# Designing a minibinder for an actinomycete DUF4265 protein

The target is a DUF4265 domain-containing protein from Actinomycetes.

Target sequence: MADQFREHPSKTSRLVNGTLIPLTSALEANETVWFVLPTADGDEQVWEGLLAYRPSDIDRAEVRAIPLFAYDLNYGDEVAVISSDEGALVATDVVTDNGRYTFRVWLEDGDASVMRELVREFGEMGCSIEPYSDRLLGLGCERSAAQAVADALSAGEKAGRFVYETGRQQTR

Starting binder: NLEKVRELKKENEKATTAKELHEVVKKLAEILFPDKKEQLRFRILIMFKVGPIENEETFKKFKKEFRKVLKKYEEKFKKQ

This is the structural model for those sequences.
């Protein structure tokens, strides 16, 4: 039933002296966990594959990638997993919200120099960084930085530099 | 909205760059959703469903797959 499986082309990183360096915890990932994405029609399904750490044969894994489409899921969250018939790990529930925030930034025009500028700007604010393409960027941060990052994103969006959304969509 | 989707079908066929294809996706999202955040969610979903445009082969694939998406919404709007 799943039609499309999309993994991330890069690992979650932080900016160190102008260079993106993968997080140690992202390098420790030993599994990919699959999350089914909501679709408008129920036609072909899309699955987002996130790097994760699973300490042994338990039914839990810790997310080690910035979710680029899945909502209410953040780097470091613990999820329940089951094995599919083919042995792939599929997420069934978020068990522990570990308090991080996720933002996604979309550039209307793909431009590597603009993307590098955004990476520098938000990396210098302490965000974790995960580029997906020349026009889609994932950002992660701790709760203590979330308001400052959101304010900067709001200002950039109002200035017409990009469009963004938050990964936390809790409506209650 | 039927006529707007039909115009987008023409734009999709005429597109020769990734920027032009992404503009067609953006315009469909604007027809489907009044809210900017829902528009973005749709555009990201299309990129994940179809795959990113990285070269001539993926450009042709994107155009072909998005043609199917536009046809689906054209049929949906015909029933209104």
């Amino acid at each position: 039933m799943a039609d499309q499986f999309r993994e991330h082309p890069s690992k979650t990183s932080r900016l160190v002296n102008g260079t993106l360096i993968p997080l140690t915890s992202a390098l420790e990932a030993n599994e990919t966990v699959w999350f089914v994405l909501p679709t408008a029609d129920g036609d072909e399904q899309v699955w987002e594959g996130l790097l994760a750490y699973r300490p042994s044969d338990i039914d839990r894994a810790e997310v080690r990638a910035i979710p680029l489409f899945a909502y209410d899921l953040n780097y470091g969250d613990e999820v329940a997993v089951i094995s599919s018939d083919e042995g792939a790990l599929v997420a069934t529930d978020v068990v522990t919200d570990n308090g991080r925030y996720t933002f996604r930034v979309w550039l209307e025009d793909g431009d590597a120099s603009v993307m590098r500028e955004l990476v520098r700007e938000f990396g210098e604010m302490g965000c974790s960084i995960e580029p997906y393409s020349d026009r889609l960027l994932g950002l992660g941060c701790e709760r203590s930085a979330a308001q400052a990052v959101a304010d900067a994103l709001s200002a950039g969006e109002k200035a017409g530099r990009f469009v963004y959304e938050t990964g936390r969509q809790q409506t209650r | 909205n039927l006529e707007k989707v039909r115009e987008l079908k023409k734009e999709n066929e005429k597109a020769t760059t990734a920027k032009e294809l992404h503009e067609v996706v953006k315009k469909l999202a604007e027809i489907l959703f009044p809210d900017k955040k829902e528009q973005l969610r749709f555009r990201i979903l299309i990129m994940f469903k179809v795959g990113p445009i990285e070269n001539e082969e993926t450009f042709k694939k994107f155009k072909k797959e998005f043609r199917k998406v536009l046809k689906k919404y054209e049929e949906k709007f015909k029933k209104q």

Every structure here is computed, and every statement about binding is inferred from those structures without any measurement.

## Helix 3 near target Y71

In round 1, K37R likely makes the binder neither tighter nor looser than the starting design, our first baseline. On binder helix 3, K37 forms a salt bridge with target E157 and a hydrogen bond to the backbone of target Y164. Arginine gives these up for a hydrogen bond to target Q169, apparently an even trade. The replacement is not kept.

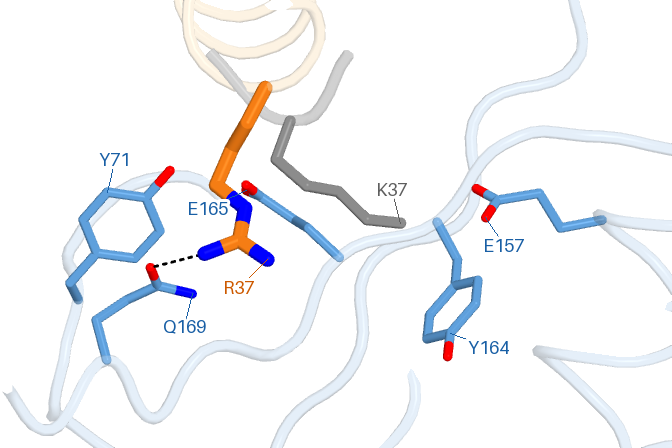
K37R near target E157, Y164 and Q169, with the old side chain gray, the new one orange and target residues blue. Here and below, any dashes link polar atoms that lie close in one sampled model; the text counts only contacts that most of the models share.

Following R41I in round 2, the target is predicted to be bound far worse than by the baseline. One helical turn from position 37, binder R41 lies against target Y71 and hydrogen-bonds to it. With isoleucine, which is shorter and has no polar tip, no reliable complex emerges.

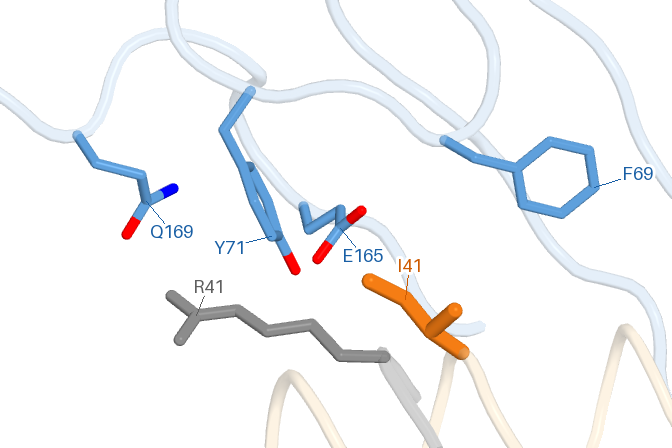
R41I near target F69 and Y71.

Round 3 tests the mutant R41W, and predicted binding is again greatly diminished, with no dependable placement of the binder. Tryptophan offers a broad surface and a hydrogen-bond donor, but both belong to a rigid ring. We infer that the site beside target Y71 needs something more like arginine's flexible reach and charged end. R41 stays.

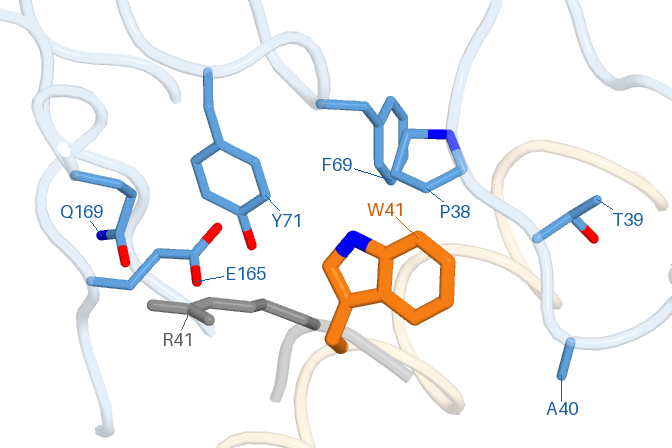
R41W near target P38, F69 and Y71.

## The R135 edge and the hydrophobic centre

Round 4 assesses H22E with Y73L, and the variant is expected to bind about as strongly as the baseline. On helix 2, binder H22 rests against target R135, and glutamate turns that contact into a salt bridge. On helix 4, binder Y73 only grazes target A40 and D41, and leucine makes no lasting contact. The binder also shifts, gaining some contacts and losing others. A new salt bridge thus comes with no net gain, and neither replacement is kept.

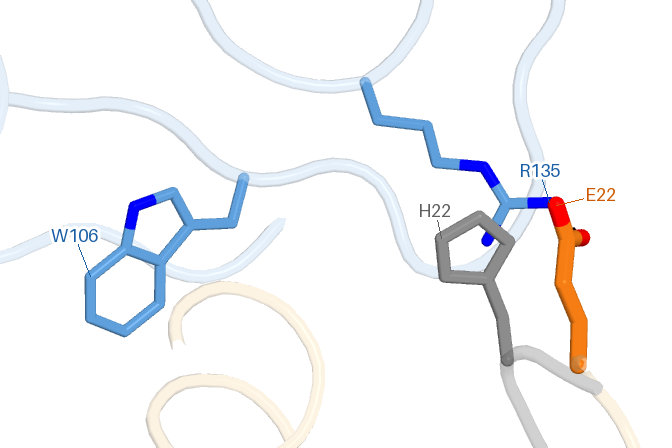
H22E near target W106 and R135.

With F48M in round 5, the binder is predicted to bind the target more readily. Binder F48, on helix 3, touches target R6, L37, V46, E48, L68, F69 and Y132. Methionine retains R6, V46 and E48, along with the backbone hydrogen bond to R6. A smaller footprint does not explain the gain, although a flexible hydrophobic chain may fit this spot with less strain than a ring. F48M enters the baseline.

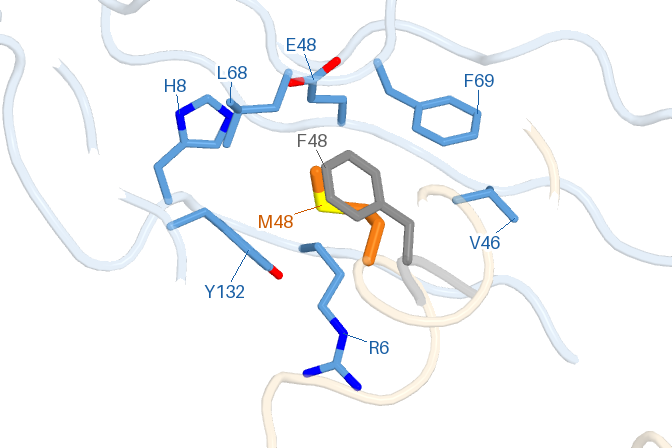
F48M among target R6, V46, E48, L68, F69 and Y132.

In round 6, L40R likely makes the binder far looser than the baseline. Binder L40 sits against target W106, V163, Y164 and E165, a largely hydrophobic stretch of strands. The arginine variant yields no trustworthy complex, plausibly because burying a charge there costs too much. L40 remains.

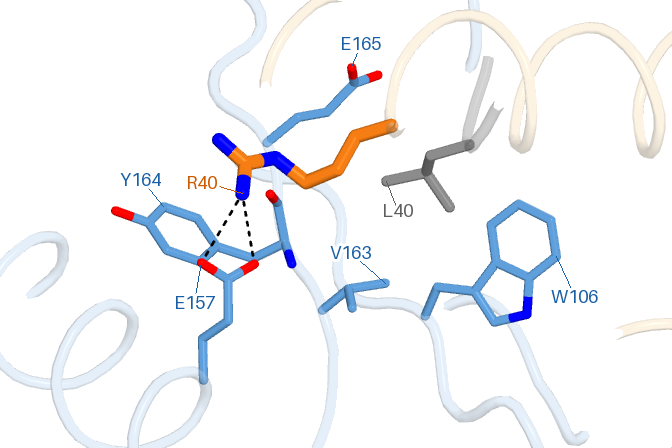
L40R near target W106, V163, Y164 and E165.

## Lysines on the flanking helices

Following K72N in round 7, the target should be bound about as well as by the baseline, according to the prediction. Binder K72, on helix 4, pairs with target D41 and D43 in the starting design but has no persistent partner in the current baseline. Asparagine finds none either, so there seems little to gain or lose. We keep the lysine.

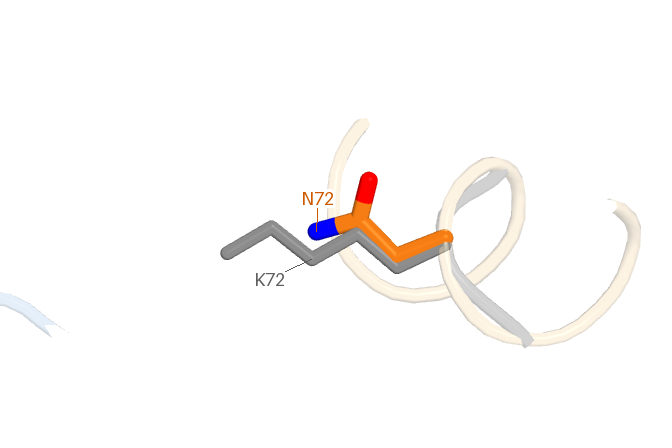
K72N, with the old binder laid onto the new pose and no target residue near enough to draw.

Round 8 gives the mutant K19R, and predicted binding is diminished. Both lysine and arginine at this helix 2 position form a salt bridge with target D109, so the local contacts do not explain the drop. Farther away, binder R41 exchanges its hydrogen bond to target Y71 for one to target Q169, which may contribute. K19 stays.

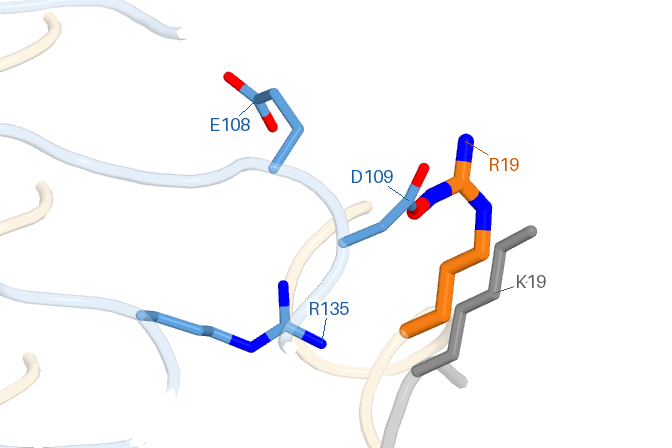
K19R near target E108, D109 and R135.

Round 9 assesses K26E with K76Y, and the variant is computed to bind far less strongly than the baseline. Binder K26 only brushes target E108, but glutamate puts a negative charge beside that acid. At binder position 76, neither residue holds a contact, while binder I44 loses its contact with target L136. Repulsion is a reasonable explanation, though the two replacements cannot be separated. Both are dropped.

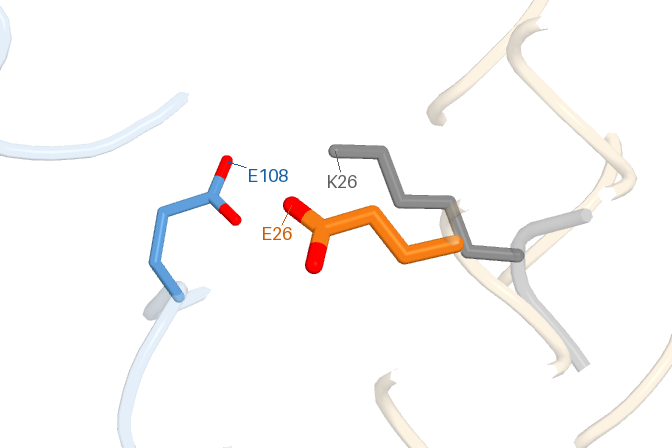
K26E beside target E108.

## Helix 3 across the target's aromatic residues

With K37R and M47H in round 10, the binder is expected to bind the target more readily. Binder M47 lies among target W106, Y132, S133, R135 and L136. Histidine keeps these neighbours and adds a hydrogen bond to S133, so its small polar ring seems suited to a site of mixed character. Binder K37 has no stable partner in this baseline, and arginine only skims target Y71 and Q169. Elsewhere, binder R41 gains a hydrogen bond to the backbone of target F69, and binder M48 reaches target L136.

Since K37R makes little difference in round 1, histidine is the likelier contributor, but it is not tested alone. Both replacements enter the baseline.

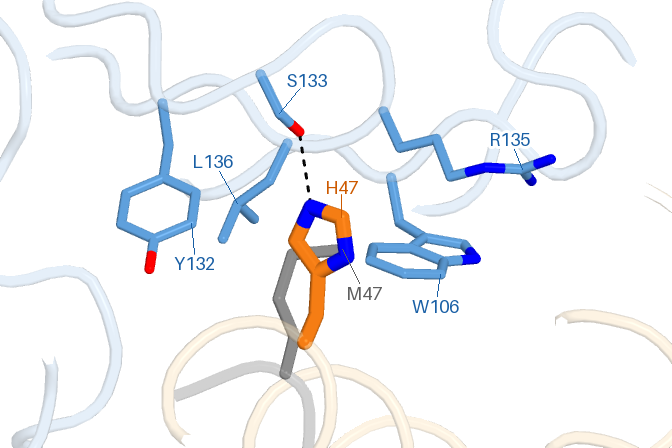
M47H among target W106, Y132, S133, R135 and L136.

In round 11, L45I likely makes the binder much looser than the baseline. Binder L45 nestles against target F5, V46 and F69, whereas isoleucine sustains none of these contacts, and binder M48 loses target L136 as well. The two side chains are isomers, but isoleucine branches closer to the backbone. Shape therefore appears to matter here as well as hydrophobicity. L45 is retained.

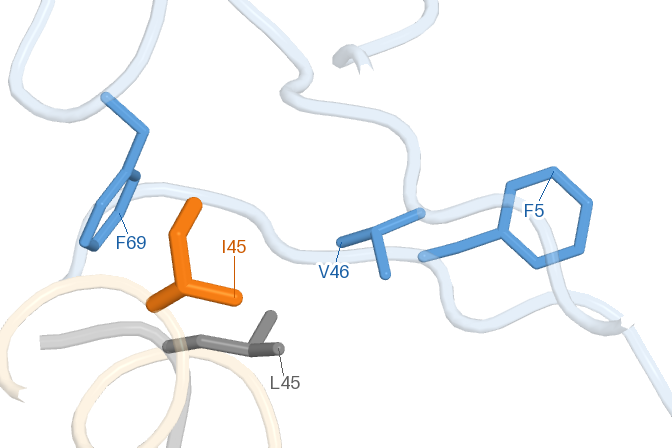
L45I near target F5, V46 and F69.

Following M48K and P52N in round 12, the target is predicted to be bound far worse than by the baseline. Binder M48 now lies among target F5, L68, Y132 and L136, and binder P52, in the loop after helix 3, touches target S133. The variant cannot be placed reliably. Lysine would bring charge into hydrophobic surroundings and asparagine could loosen the loop, so either may be responsible. Neither is kept.

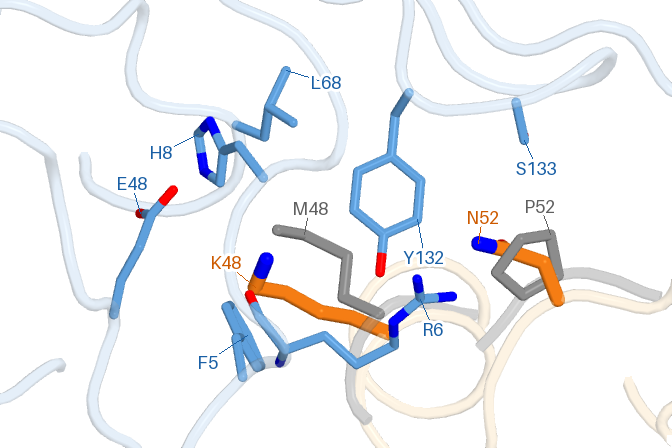
M48K and P52N near target F5, L68, Y132 and S133, with the variant laid onto the earlier design's pose.

Round 13 combines R41Y with Y73T, and predicted binding is greatly diminished. In this baseline, binder R41 leans on target F69 and Y71, hydrogen-bonds to the F69 backbone and to Y71, and forms a salt bridge with target E165, despite the nearby positive charge of target R104. Tyrosine still touches Y71, but trades that polar network for a hydrogen bond to the backbone of target P38. Threonine, meanwhile, loses the hydrogen bond from binder Y73 to target D41. The pair is rejected.

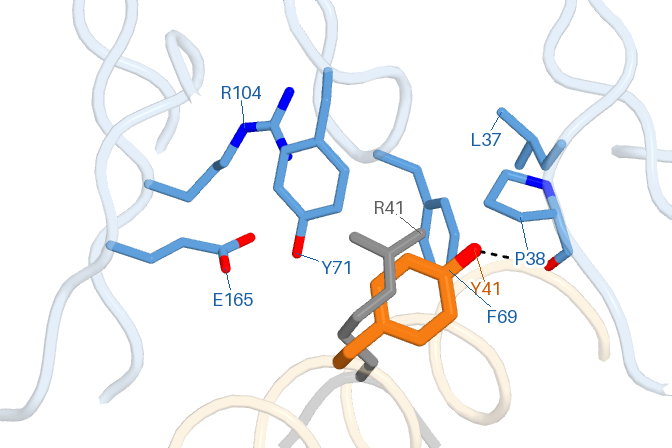
R41Y near target P38, F69, Y71, R104 and E165.

Round 14 assesses R41Y alone, and this variant too is modelled to bind far less strongly than the baseline. Tyrosine makes the same contacts as in round 13, so a large loss does not require Y73T. Isoleucine, tryptophan and tyrosine all lack arginine's charge and its fan of hydrogen-bond donors, which probably explains their shared outcome. R41 stays.

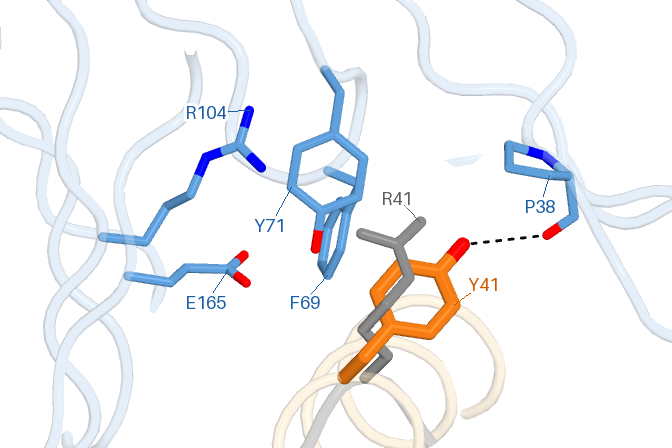
R41Y, as a single replacement, near target P38, F69, Y71 and E165.

With L40V in round 15, the binder is predicted to bind the target less readily. Leucine spans target W106 and V163, while the shorter valine reaches only V163. Binder R41 also loses its hold on target F69, and new contacts from binder R37 to target E157 and Y164 evidently do not compensate. Together with round 6, this suggests that position 40 needs both a nonpolar side chain and enough length. We keep L40.

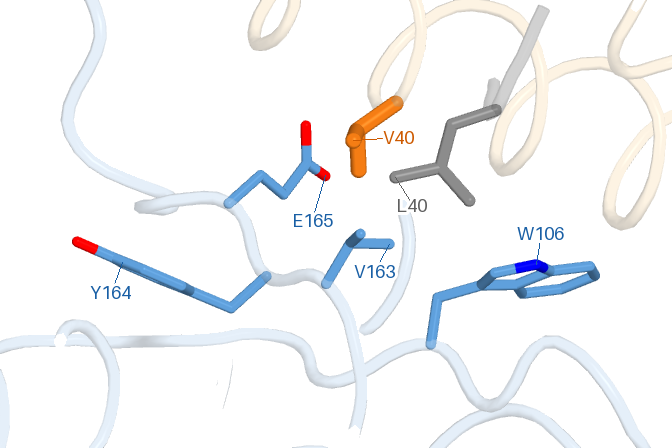
L40V near target W106 and V163.

In round 16, H47Y with P52F likely makes the binder far looser than the baseline. Of histidine's partners, tyrosine retains only target W106, and the hydrogen bond to target S133 disappears. Phenylalanine at binder position 52 spreads over target F69, Y132 and S133, but the binder moves and its R41 lets go of F69. The larger rings may push helix 3 out of place, though we cannot tell which matters more. Both are discarded.

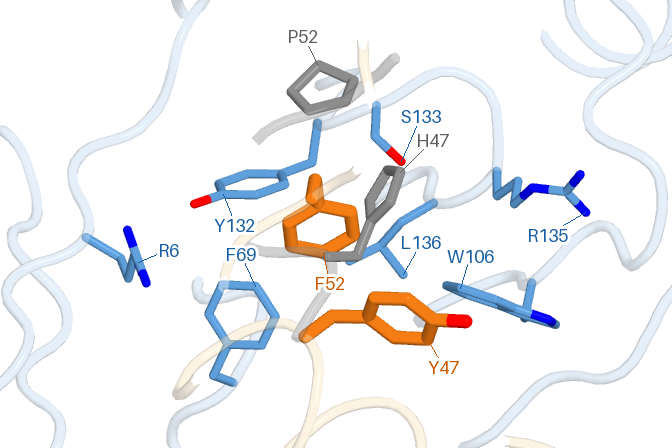
H47Y and P52F near target F69, W106, Y132, S133 and R135.

## Charged side chains at the margins of helix 3

Following R43Q in round 17, the target is expected to be bound better than by the baseline. Binder R43 rests on target W106 and forms a salt bridge with target E108. Glutamine keeps the W106 contact and gives up the bridge. Binder E23 is no longer close to target E108, which may relieve repulsion, although binder K61 now approaches the like charge of target R6. The contacts explain the gain only partly, but the salt bridge appears dispensable. R43Q enters the baseline.

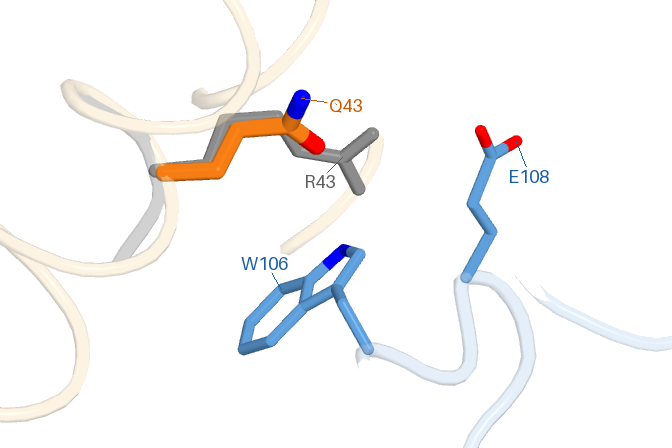
R43Q near target W106 and E108.

Round 18 tests the mutant E38Y, and computed binding is greatly diminished. Binder E38 has only marginal contact with target A40, whereas tyrosine settles against target Y71. The binder repositions, its R41 loses the hydrogen bond to Y71, and its H22 leaves target R135. The added ring seems to disrupt a more valuable arrangement, and E38 stays.

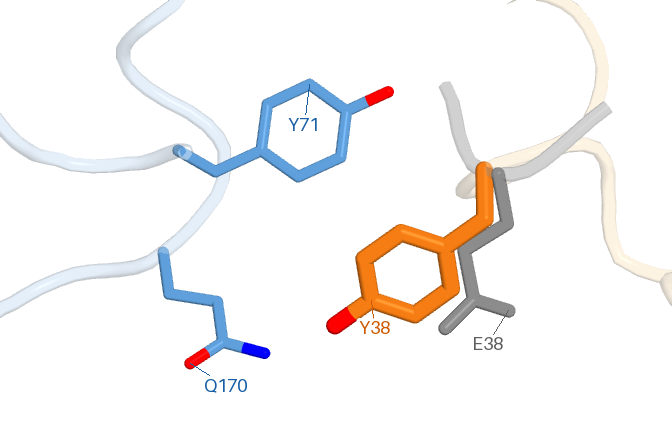
E38Y near target Y71 and Q170, with the old binder laid onto the new pose.

## What the target wants

The best design is the round 17 baseline, carrying K37R, R43Q, M47H and F48M. It is predicted to bind far better than the starting design, and its interface is modelled with confidence.

Final binder: NLEKVRELKKENEKATTAKELHEVVKKLAEILFPDKREQLRFQILIHMKVGPIENEETFKKFKKEFRKVLKKYEEKFKKQ

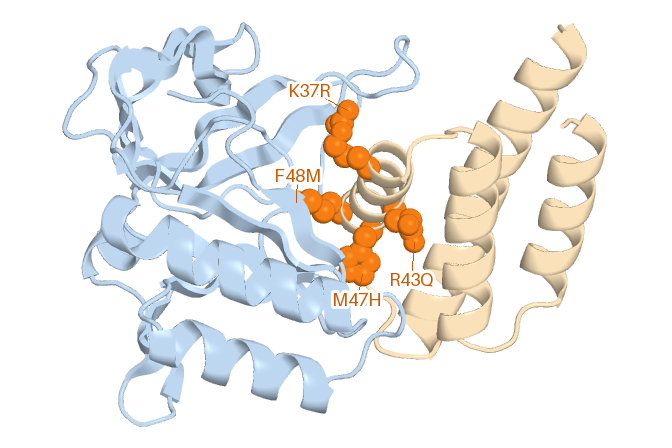
The final complex, with the target pale blue, the binder pale orange and side chains that differ from the start as orange spheres.

The predictions favor an interface carried by binder helix 3, with well-fitted hydrophobic side chains. Leucine at 40 covers target W106 and V163, and leucine at 45 meets target F5, V46 and F69. Methionine at 48 is preferred to phenylalanine and lies against target F5, L68, Y132 and L136. Binder I44 contacts target F69, W106 and L136, though no replacement tests it.

Among polar residues, the predictions most clearly favor arginine at 41, engaging target F69, Y71 and E165. They also favor neutral glutamine at 43 beside target W106 and, less certainly, histidine at 47 bonding to target S133. On helix 2, lysine is preferred to arginine at 19, while binder positions 37 and 72 tolerate the replacements tried.

The predictions argue against charge or a shorter side chain at 40, isoleucine at 45, hydrophobic or aromatic replacements at 41, and tyrosine at 38. Paired replacements add tentative warnings against an acid at 26, lysine at 48 and larger rings at 47 and 52. Above all, they favor keeping helix 3 seated, since an added contact is of little use when it displaces those already there.